# Tuning a nanobody against a GatB/YqeY domain

The target sequence, from a GatB/YqeY domain-containing protein of the Terrabacteria group, was: MEKAEQEIKILNEFLPQQLSAEELRVLVQEAVQESGASSMAEIGKVMGALMPKIRGRADGKQANQIVRELLGAE

The starting nanobody was: QVQLVESGGGPVEAGGSLRLSCAASGRTPLIVEMAWFRQAPGKEREFLSVLKVVVNRTSIADSVKGRFTMSRDPAKITVYLQMNGLKPEDTAVYYCAATRTVDGRLLRSEKDYEDWGQGTQVTVSS

Here is the predicted structure of the unmutated complex.
């Protein structure tokens, strides 16, 4: 995904307070547990539970990557 | 940082059973995997079992499958190793380990773990 770094910087200035890496990890872990997901086949329900909690406060791609790693490669 | 404290070791006769516990404290919400290892005198540290904490998935080493079982307290970050049918060759220091690093693999190497307990001695007499 190609984005102008300047545009990303400007957008970040307008966003609400960003989650720390630790805070994001905790929210992701909670979303996995709440959804009952245990494998990659169930990633959609995890993301559905997670995205409302992090929208505007964290990078969705970063969150998705953490979810994938928690569910495991099997 | 995370602190790990093992307990439940001690002397036991061959054929007997022990249940080891490992209590975690500190930054425990970040723990993603916990494992049991053991080290007999003069040997390398041997992987025994691992728990992927968030999805509650366990794996156990072939060498102890059928005799050892890993489990956790659902209310807190405490893991257990139930050891049945103990043999003199199970004599070792048993270690609890944890990592806060998210990785998609089941982590079986001691290099994969950042946090270690001091160990608890298990001595199986014939």
């Amino acid at each position: 995904m190609e984005k102008a770094e300047q545009e990303i910087k400007i957008l970040n200035e307008f966003l609400p307070q960003q989650l720390s890496a630790e805070e994001l990890r905790v929210l992701v872990q909670e979303a996995v547990q709440e959804s009952g997901a245990s494998s990659m086949a169930e990633i959609g329900k995890v993301m559905g539970a997670l995205m409302p909690k992090i929208r505007g406060r964290a990078d969705g791609k970063q969150a998705n990557q953490i979810v994938r790693e928690l569910l495991g490669a099997e | 940082q995370v602190q790990l404290v093992e307990s439940g070791g001690g002397p036991v006769e061959a054929g007997g059973s022990l249940r080891l516990s490992c209590a975690a404290s500190g930054r425990t919400p970040l723990i993603v995997e916990m494992a049991w290892f053991r080290q007999a005198p003069g040997k390398e540290r041997e992987f025994l079992s691992v728990l992927k904490v968030v999805v509650n998935r366990t794996s156990i080493a072939d060498s102890v499958k059928g005799r050892f079982t890993m489990s956790r307290d659902p209310a807190k970050i405490t893991v257990y190793l139930q050891m049945n049918g103990l043999k003199p060759e199970d004599t070792a220091v048993y270690y609890c380990a944890a990592t806060r690093t998210v990785d998609g693999r089941l982590l079986r190497s001691e290099k994969d773990y950042e946090d270690w307990g001091q160990g608890t001695q298990v001595t199986v007499s014939s």

The site on the target comprised a helical stretch from E22 to Q33, the loop at A37 and S38, a second helical stretch from Q65 to L71, and the tail from G72 to E74. Numbering runs sequentially along each chain, without an antibody scheme.

All structures and binding effects here were calculated, with none measured. Each mutant was built on and compared with the reference, meaning the best design up to that point. The first reference was the starting nanobody, which had no reliable docked position.

## CDR3 and the neighboring loops

The first mutant combined D103S and G104R in CDR3, and predicted affinity rose. The nanobody now settled into a defined pose, with R104 against target R68 and E69, and S103 just grazing E69. Removing an acid and adding a base plausibly suited the nearby glutamate, although neither substitution was tested alone. This became the reference.

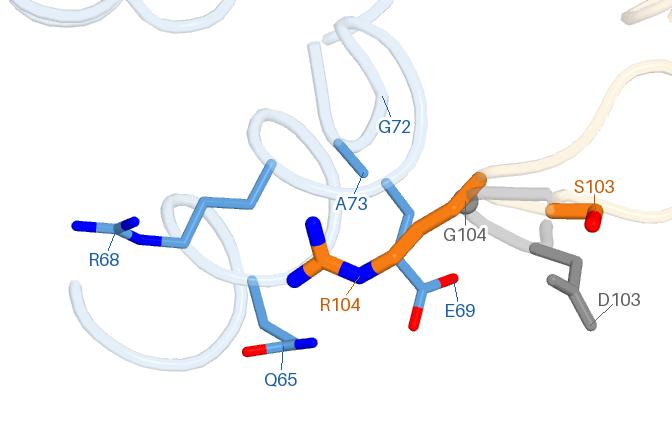
D103S and G104R near target R68, E69 and G72, with old side chains in gray, new ones in orange and target residues in blue. Throughout, dashed lines are the polar contacts of just the one model drawn; some don't hold up in repeat predictions, and the text doesn't count them.

V55I in CDR2 was predicted to weaken binding sharply. The valine had rested against target S38, but with isoleucine the complex could not be placed reliably. That contact does not explain such a large response to one extra carbon.

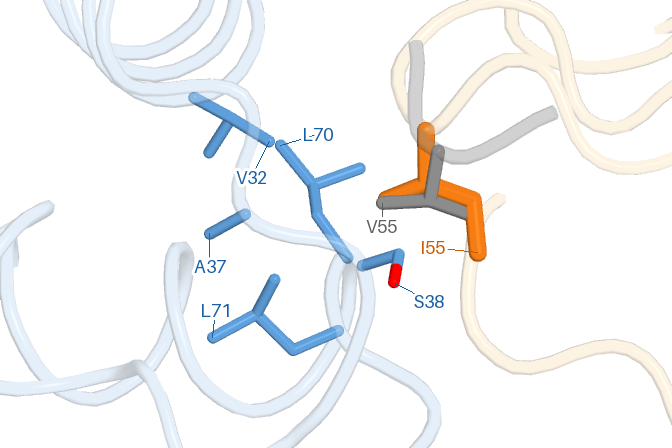
V55I beside target A37, S38, L70 and L71.

With L30G, R100K and V102A together, the modelled interface deteriorated. Binder L30 had leaned on target E22, the backbones of L30 and R100 had hydrogen-bonded to target R25, and V102 had touched target R25, E69 and L70. No dependable pose remained. Trimming two hydrophobic side chains may have removed too much packing, though the lysine could also have contributed.

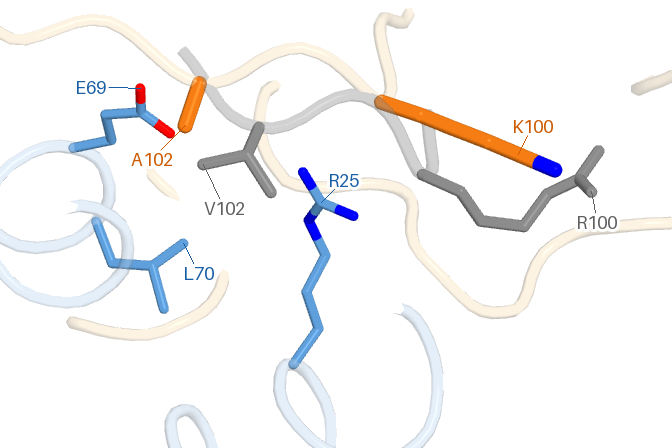
V102A and R100K with target R25, E69 and L70.

## CDR2, CDR3 and the target's C-terminal end

V53W in CDR2 was predicted to strengthen binding, and it was carried forward. Neither valine nor tryptophan made a lasting contact with the target, so the effect was probably indirect, perhaps through the shape of the loop. Binder K52 and R57 gained hydrogen bonds to the backbone of target G72 and A73, respectively.

CDR1 shifted as well. Its backbone hydrogen bond to target Q29 passed from I31 to L30, while R27 lost its salt bridge to target E22 and L30 stopped touching that glutamate.

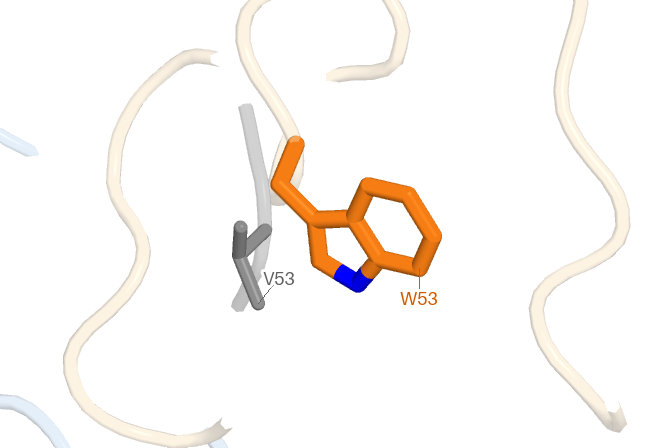
V53W, with no target residue near enough to be shown.

Predicted affinity fell when V102L was paired with R104A. The leucine kept valine's contacts with target E69 and L70 and also reached R25 and I66. The alanine gave up arginine's packing on target E69 and E74, and its backbone hydrogen bond moved from E74 to A73. Elsewhere, binder V32 came away from target L70. Losing a long, positive side chain at an acidic patch may have been costly, but the leucine cannot be cleared.

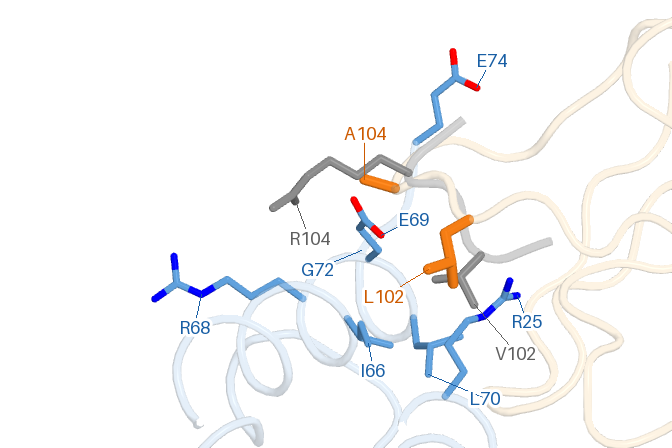
V102L and R104A among target R25, I66, E69, L70 and E74.

S103I alone caused a large drop in predicted affinity. The serine had only brushed target E69 and G72, yet the mutant had no trustworthy pose. Such light contact offers little explanation, though a bulky, β-branched residue might have disturbed the local conformation of CDR3.

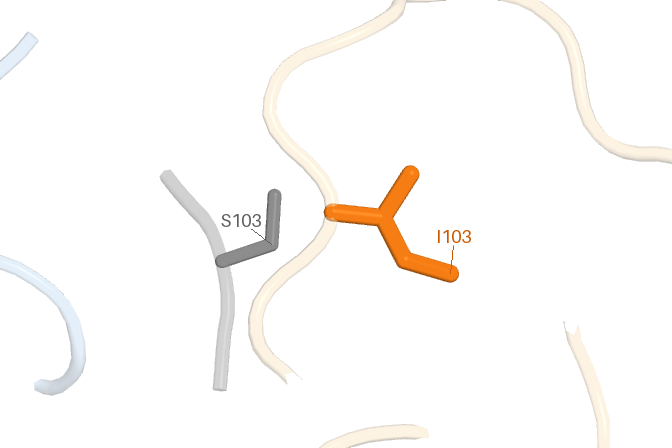
S103I, with no target residue within drawing range.

## CDR1 and CDR2 across the two helices

The modelled interface deteriorated with P29S and R57K, leaving the reference unchanged. Binder S29 kept the backbone hydrogen bond to target Q29 and added contact with V26. K57 still lay against target A73 but lacked arginine's hydrogen bond to its backbone.

Binder L30 also lost its contacts with target V26 and Q29, and binder V32 left target L70. The R27 salt bridge to target E22 returned, evidently without making up for the losses.

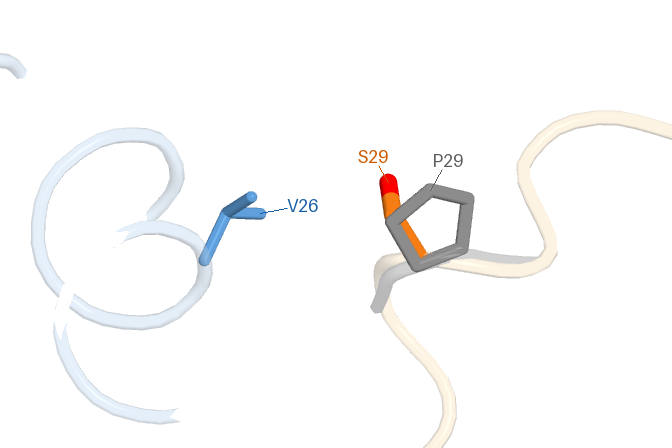
P29S beside target V26, with the earlier binder superimposed on the new pose.

Combining L30I with V102H was predicted to weaken binding greatly. Binder L30 had packed on target V26 and bonded to Q29 through its backbone, while V102 had sat against target E69 and L70. The mutant gave no credible docking. A polar ring may fit poorly beside L70, and isoleucine branches closer to the backbone than leucine, so either could have been responsible.

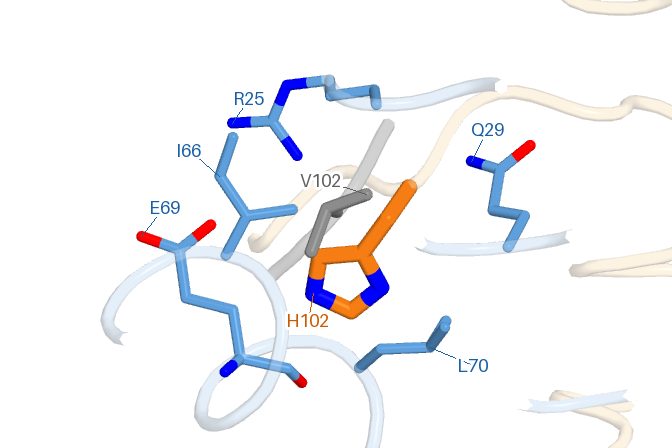
V102H with target R25, I66, E69 and L70.

R57Y with S103R also lowered predicted affinity steeply, and the pose became uncertain. Tyrosine removed the guanidinium group that had presumably supplied the hydrogen bond to the backbone of target A73. Arginine at binder position 103 might seem a good match for target E69, but it put a long side chain where a small one had served. Their effects could not be separated.

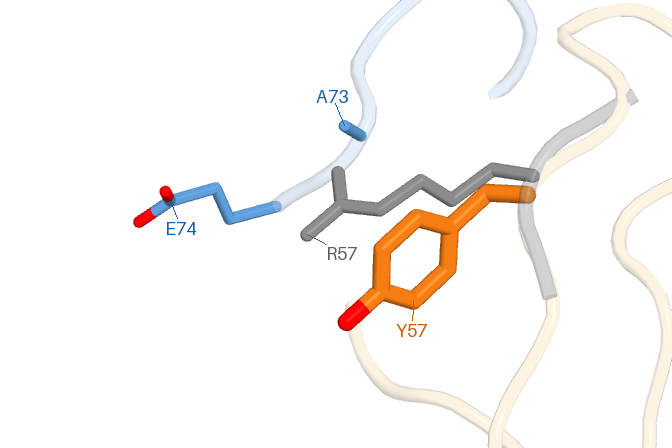
R57Y next to target A73 and E74.

For K52F plus V55L, the modelled interface deteriorated severely. Binder K52 had packed on target L70 and hydrogen-bonded to the backbone of E69, L70 and G72, while V55 had touched target L71. No well-defined complex was left. The end of a helix exposes carbonyl oxygens that suit lysine's ammonium group, and phenylalanine cannot donate to them. That is a likely cause, although V55L was not tested separately.

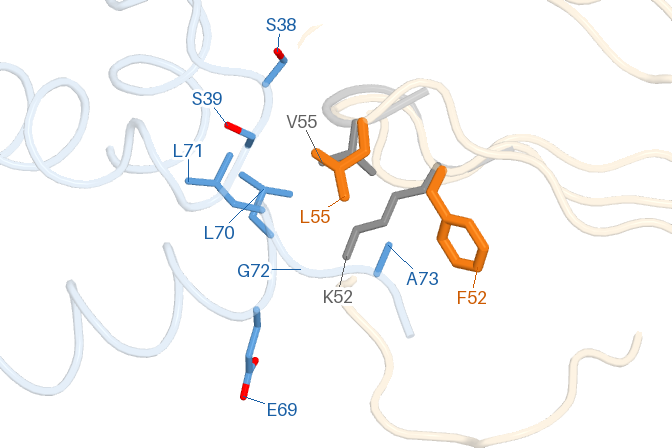
K52F and V55L near target S38, E69, L70, L71 and G72, with the mutant overlaid on the earlier design's pose.

P29G on its own was predicted to weaken binding. Glycine preserved the backbone hydrogen bond to target Q29, but neighboring L30 lost its own. Binder V32 lost its packing on target L70, and K52 its hydrogen bond to that residue's backbone. Contacts gained with target E22, Q29 and S38 did not compensate. Having no side chain and much more backbone freedom, glycine may have loosened CDR1.

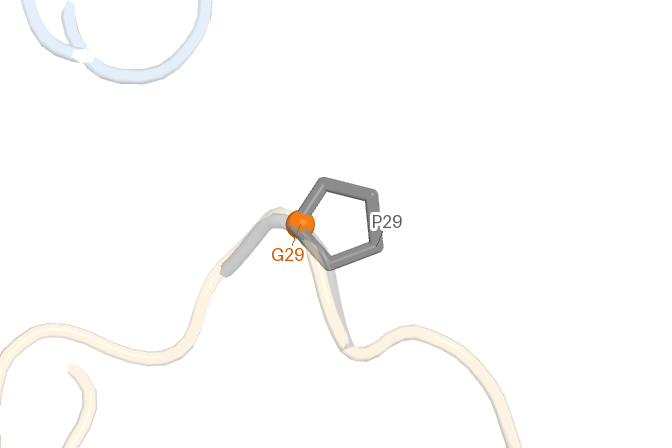
P29G, with the earlier binder superimposed on the new pose and no target residue close enough to draw.

## Around target V26, L70 and A73

The pair L30Q and K52L sent predicted affinity far down, with no reliable pose. Glutamine put a polar amide where leucine had met target V26, and leucine at binder position 52 could not hydrogen-bond through its side chain to the end of the helix. Both substitutions appeared to mismatch the chemistry facing them.

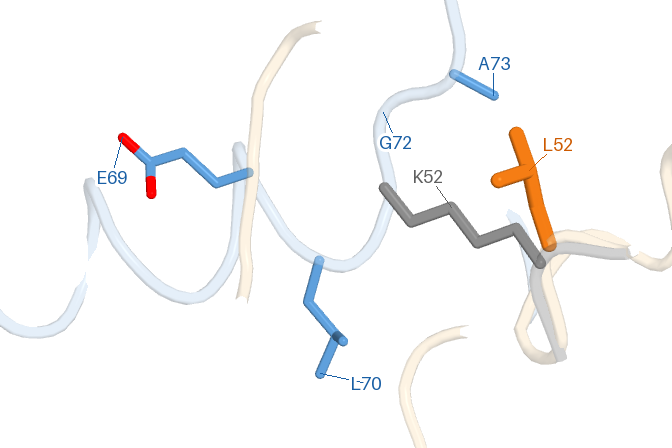
K52L near target E69, L70, G72 and A73, with the mutant overlaid on the earlier design's pose.

A mutant carrying V32P, R57K and R104V was predicted to bind much more weakly. In the reference, binder V32 had packed on target L70, R57 had engaged A73, and R104 had lain along E69 and E74. None of this could be recovered with confidence. Proline may have distorted CDR1, while valine lacked arginine's reach and charge, so several causes were possible.

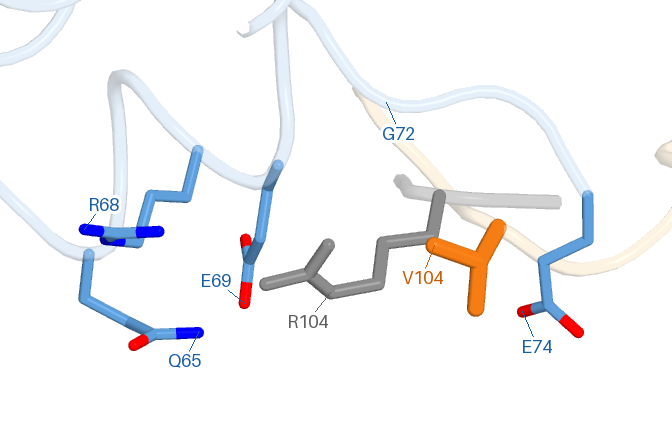
R104V near target R68, E69 and E74, with the mutant overlaid on the earlier design's pose.

Under L30I, R57A and S103V, the modelled interface deteriorated markedly and docking was again ambiguous. Alanine removed the side chain that had bonded to target A73, and isoleucine reshaped the one facing target V26. Valine at binder position 103 resembled the isoleucine that had been damaging alone, which made it a suspect without isolating it.

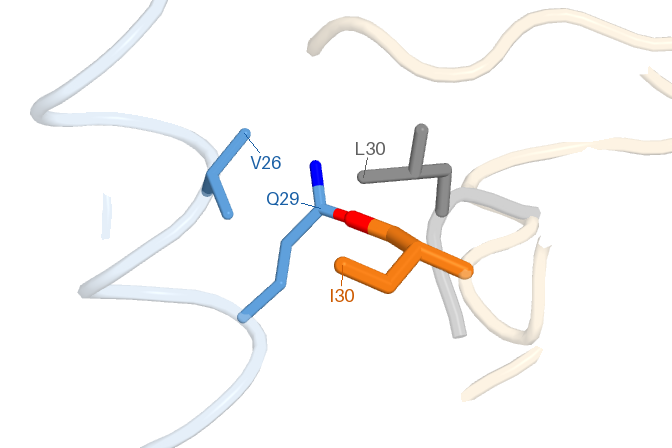
L30I facing target V26 and Q29.

L30Y together with V32L produced a heavy fall in predicted affinity. These substitutions enlarged the CDR1 residues that had packed on target V26 and L70, and no convincing pose survived. Crowding against the helices was one possible reason.

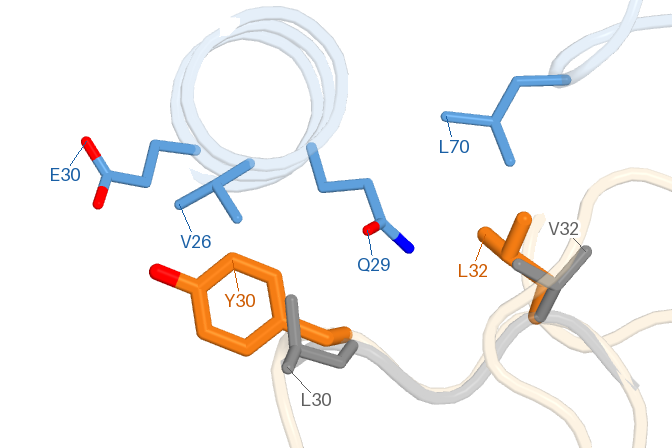
L30Y and V32L with target V26, Q29, E30 and L70, the mutant overlaid on the earlier design's pose.

With P29L, V54P and V55I, predicted affinity rose, and the mutant became the reference. Binder L29 kept the backbone hydrogen bond to target Q29 and added hydrophobic packing on V26. P54 held on to target V32 but no longer touched L70, while I55 reached target S38 as well as L71.

Binder R27 regained its salt bridge to target E22, L30 moved its backbone hydrogen bond from target Q29 to R25, and R57 exchanged its bond to the backbone of target A73 for one to S38. V55I had been strongly unfavorable earlier, so its effect seemed to depend on its neighbors, possibly W53 or P54. No single substitution could take the credit.

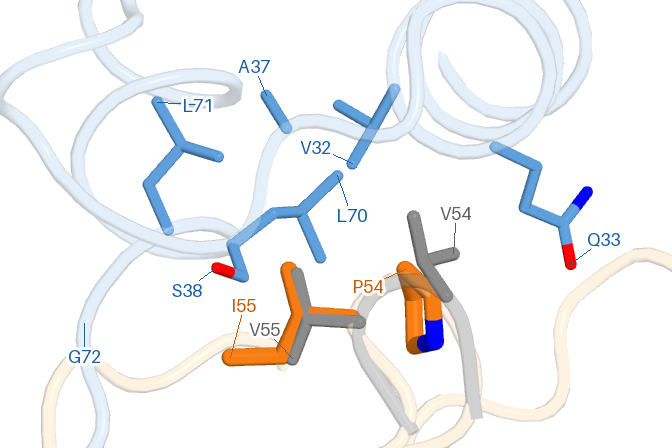
V54P and V55I near target V32, S38, L70 and L71, with the earlier binder superimposed on the new pose.

## What the target asks of a binder

The best design overall carried P29L, V53W, V54P, V55I, D103S and G104R. Its predicted binding was far better than the starting nanobody's, although its interface was modelled with only moderate confidence.

Its sequence was: QVQLVESGGGPVEAGGSLRLSCAASGRTLLIVEMAWFRQAPGKEREFLSVLKWPINRTSIADSVKGRFTMSRDPAKITVYLQMNGLKPEDTAVYYCAATRTVSRRLLRSEKDYEDWGQGTQVTVSS

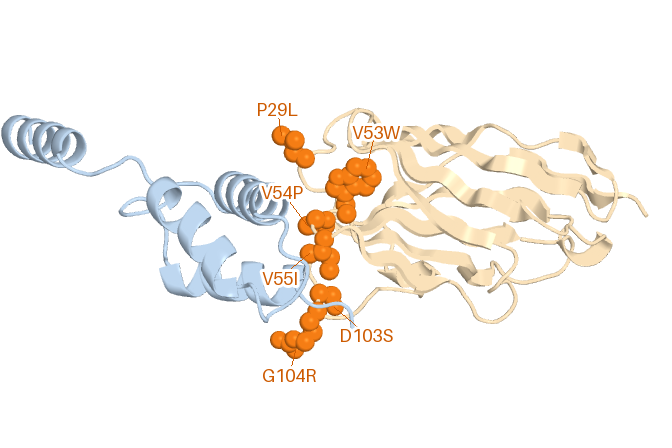
The whole final complex, with the target in pale blue, the binder in pale orange and side chains that differ from the start as orange spheres.

The predictions favored aliphatic packing across the two helices: binder L29 and L30 on target V26, binder V32 and V102 on target L70, and binder P54 and I55 on target V32 and L71, respectively. Backbone hydrogen bonds from CDR1 and R100 to target R25 and Q29 accompanied it, and W53 seemed to help indirectly.

At the target's C-terminal end, the models favored long, basic side chains. Binder K52 bonded to the backbone at the helix end, R57 lay on A73, and R104 and R105 met E74. Position 103 did best as a small, polar serine.

The predictions argued against glycine at binder position 29, bulk at 103 and hydrophobic replacements for K52. Every mutant that altered L30, V32, K52, R57, V102 or the installed R104 fared worse, though always with several substitutions at once. The salt bridge from R27 to target E22 appeared in both better and worse designs, so it was a poor guide to predicted affinity.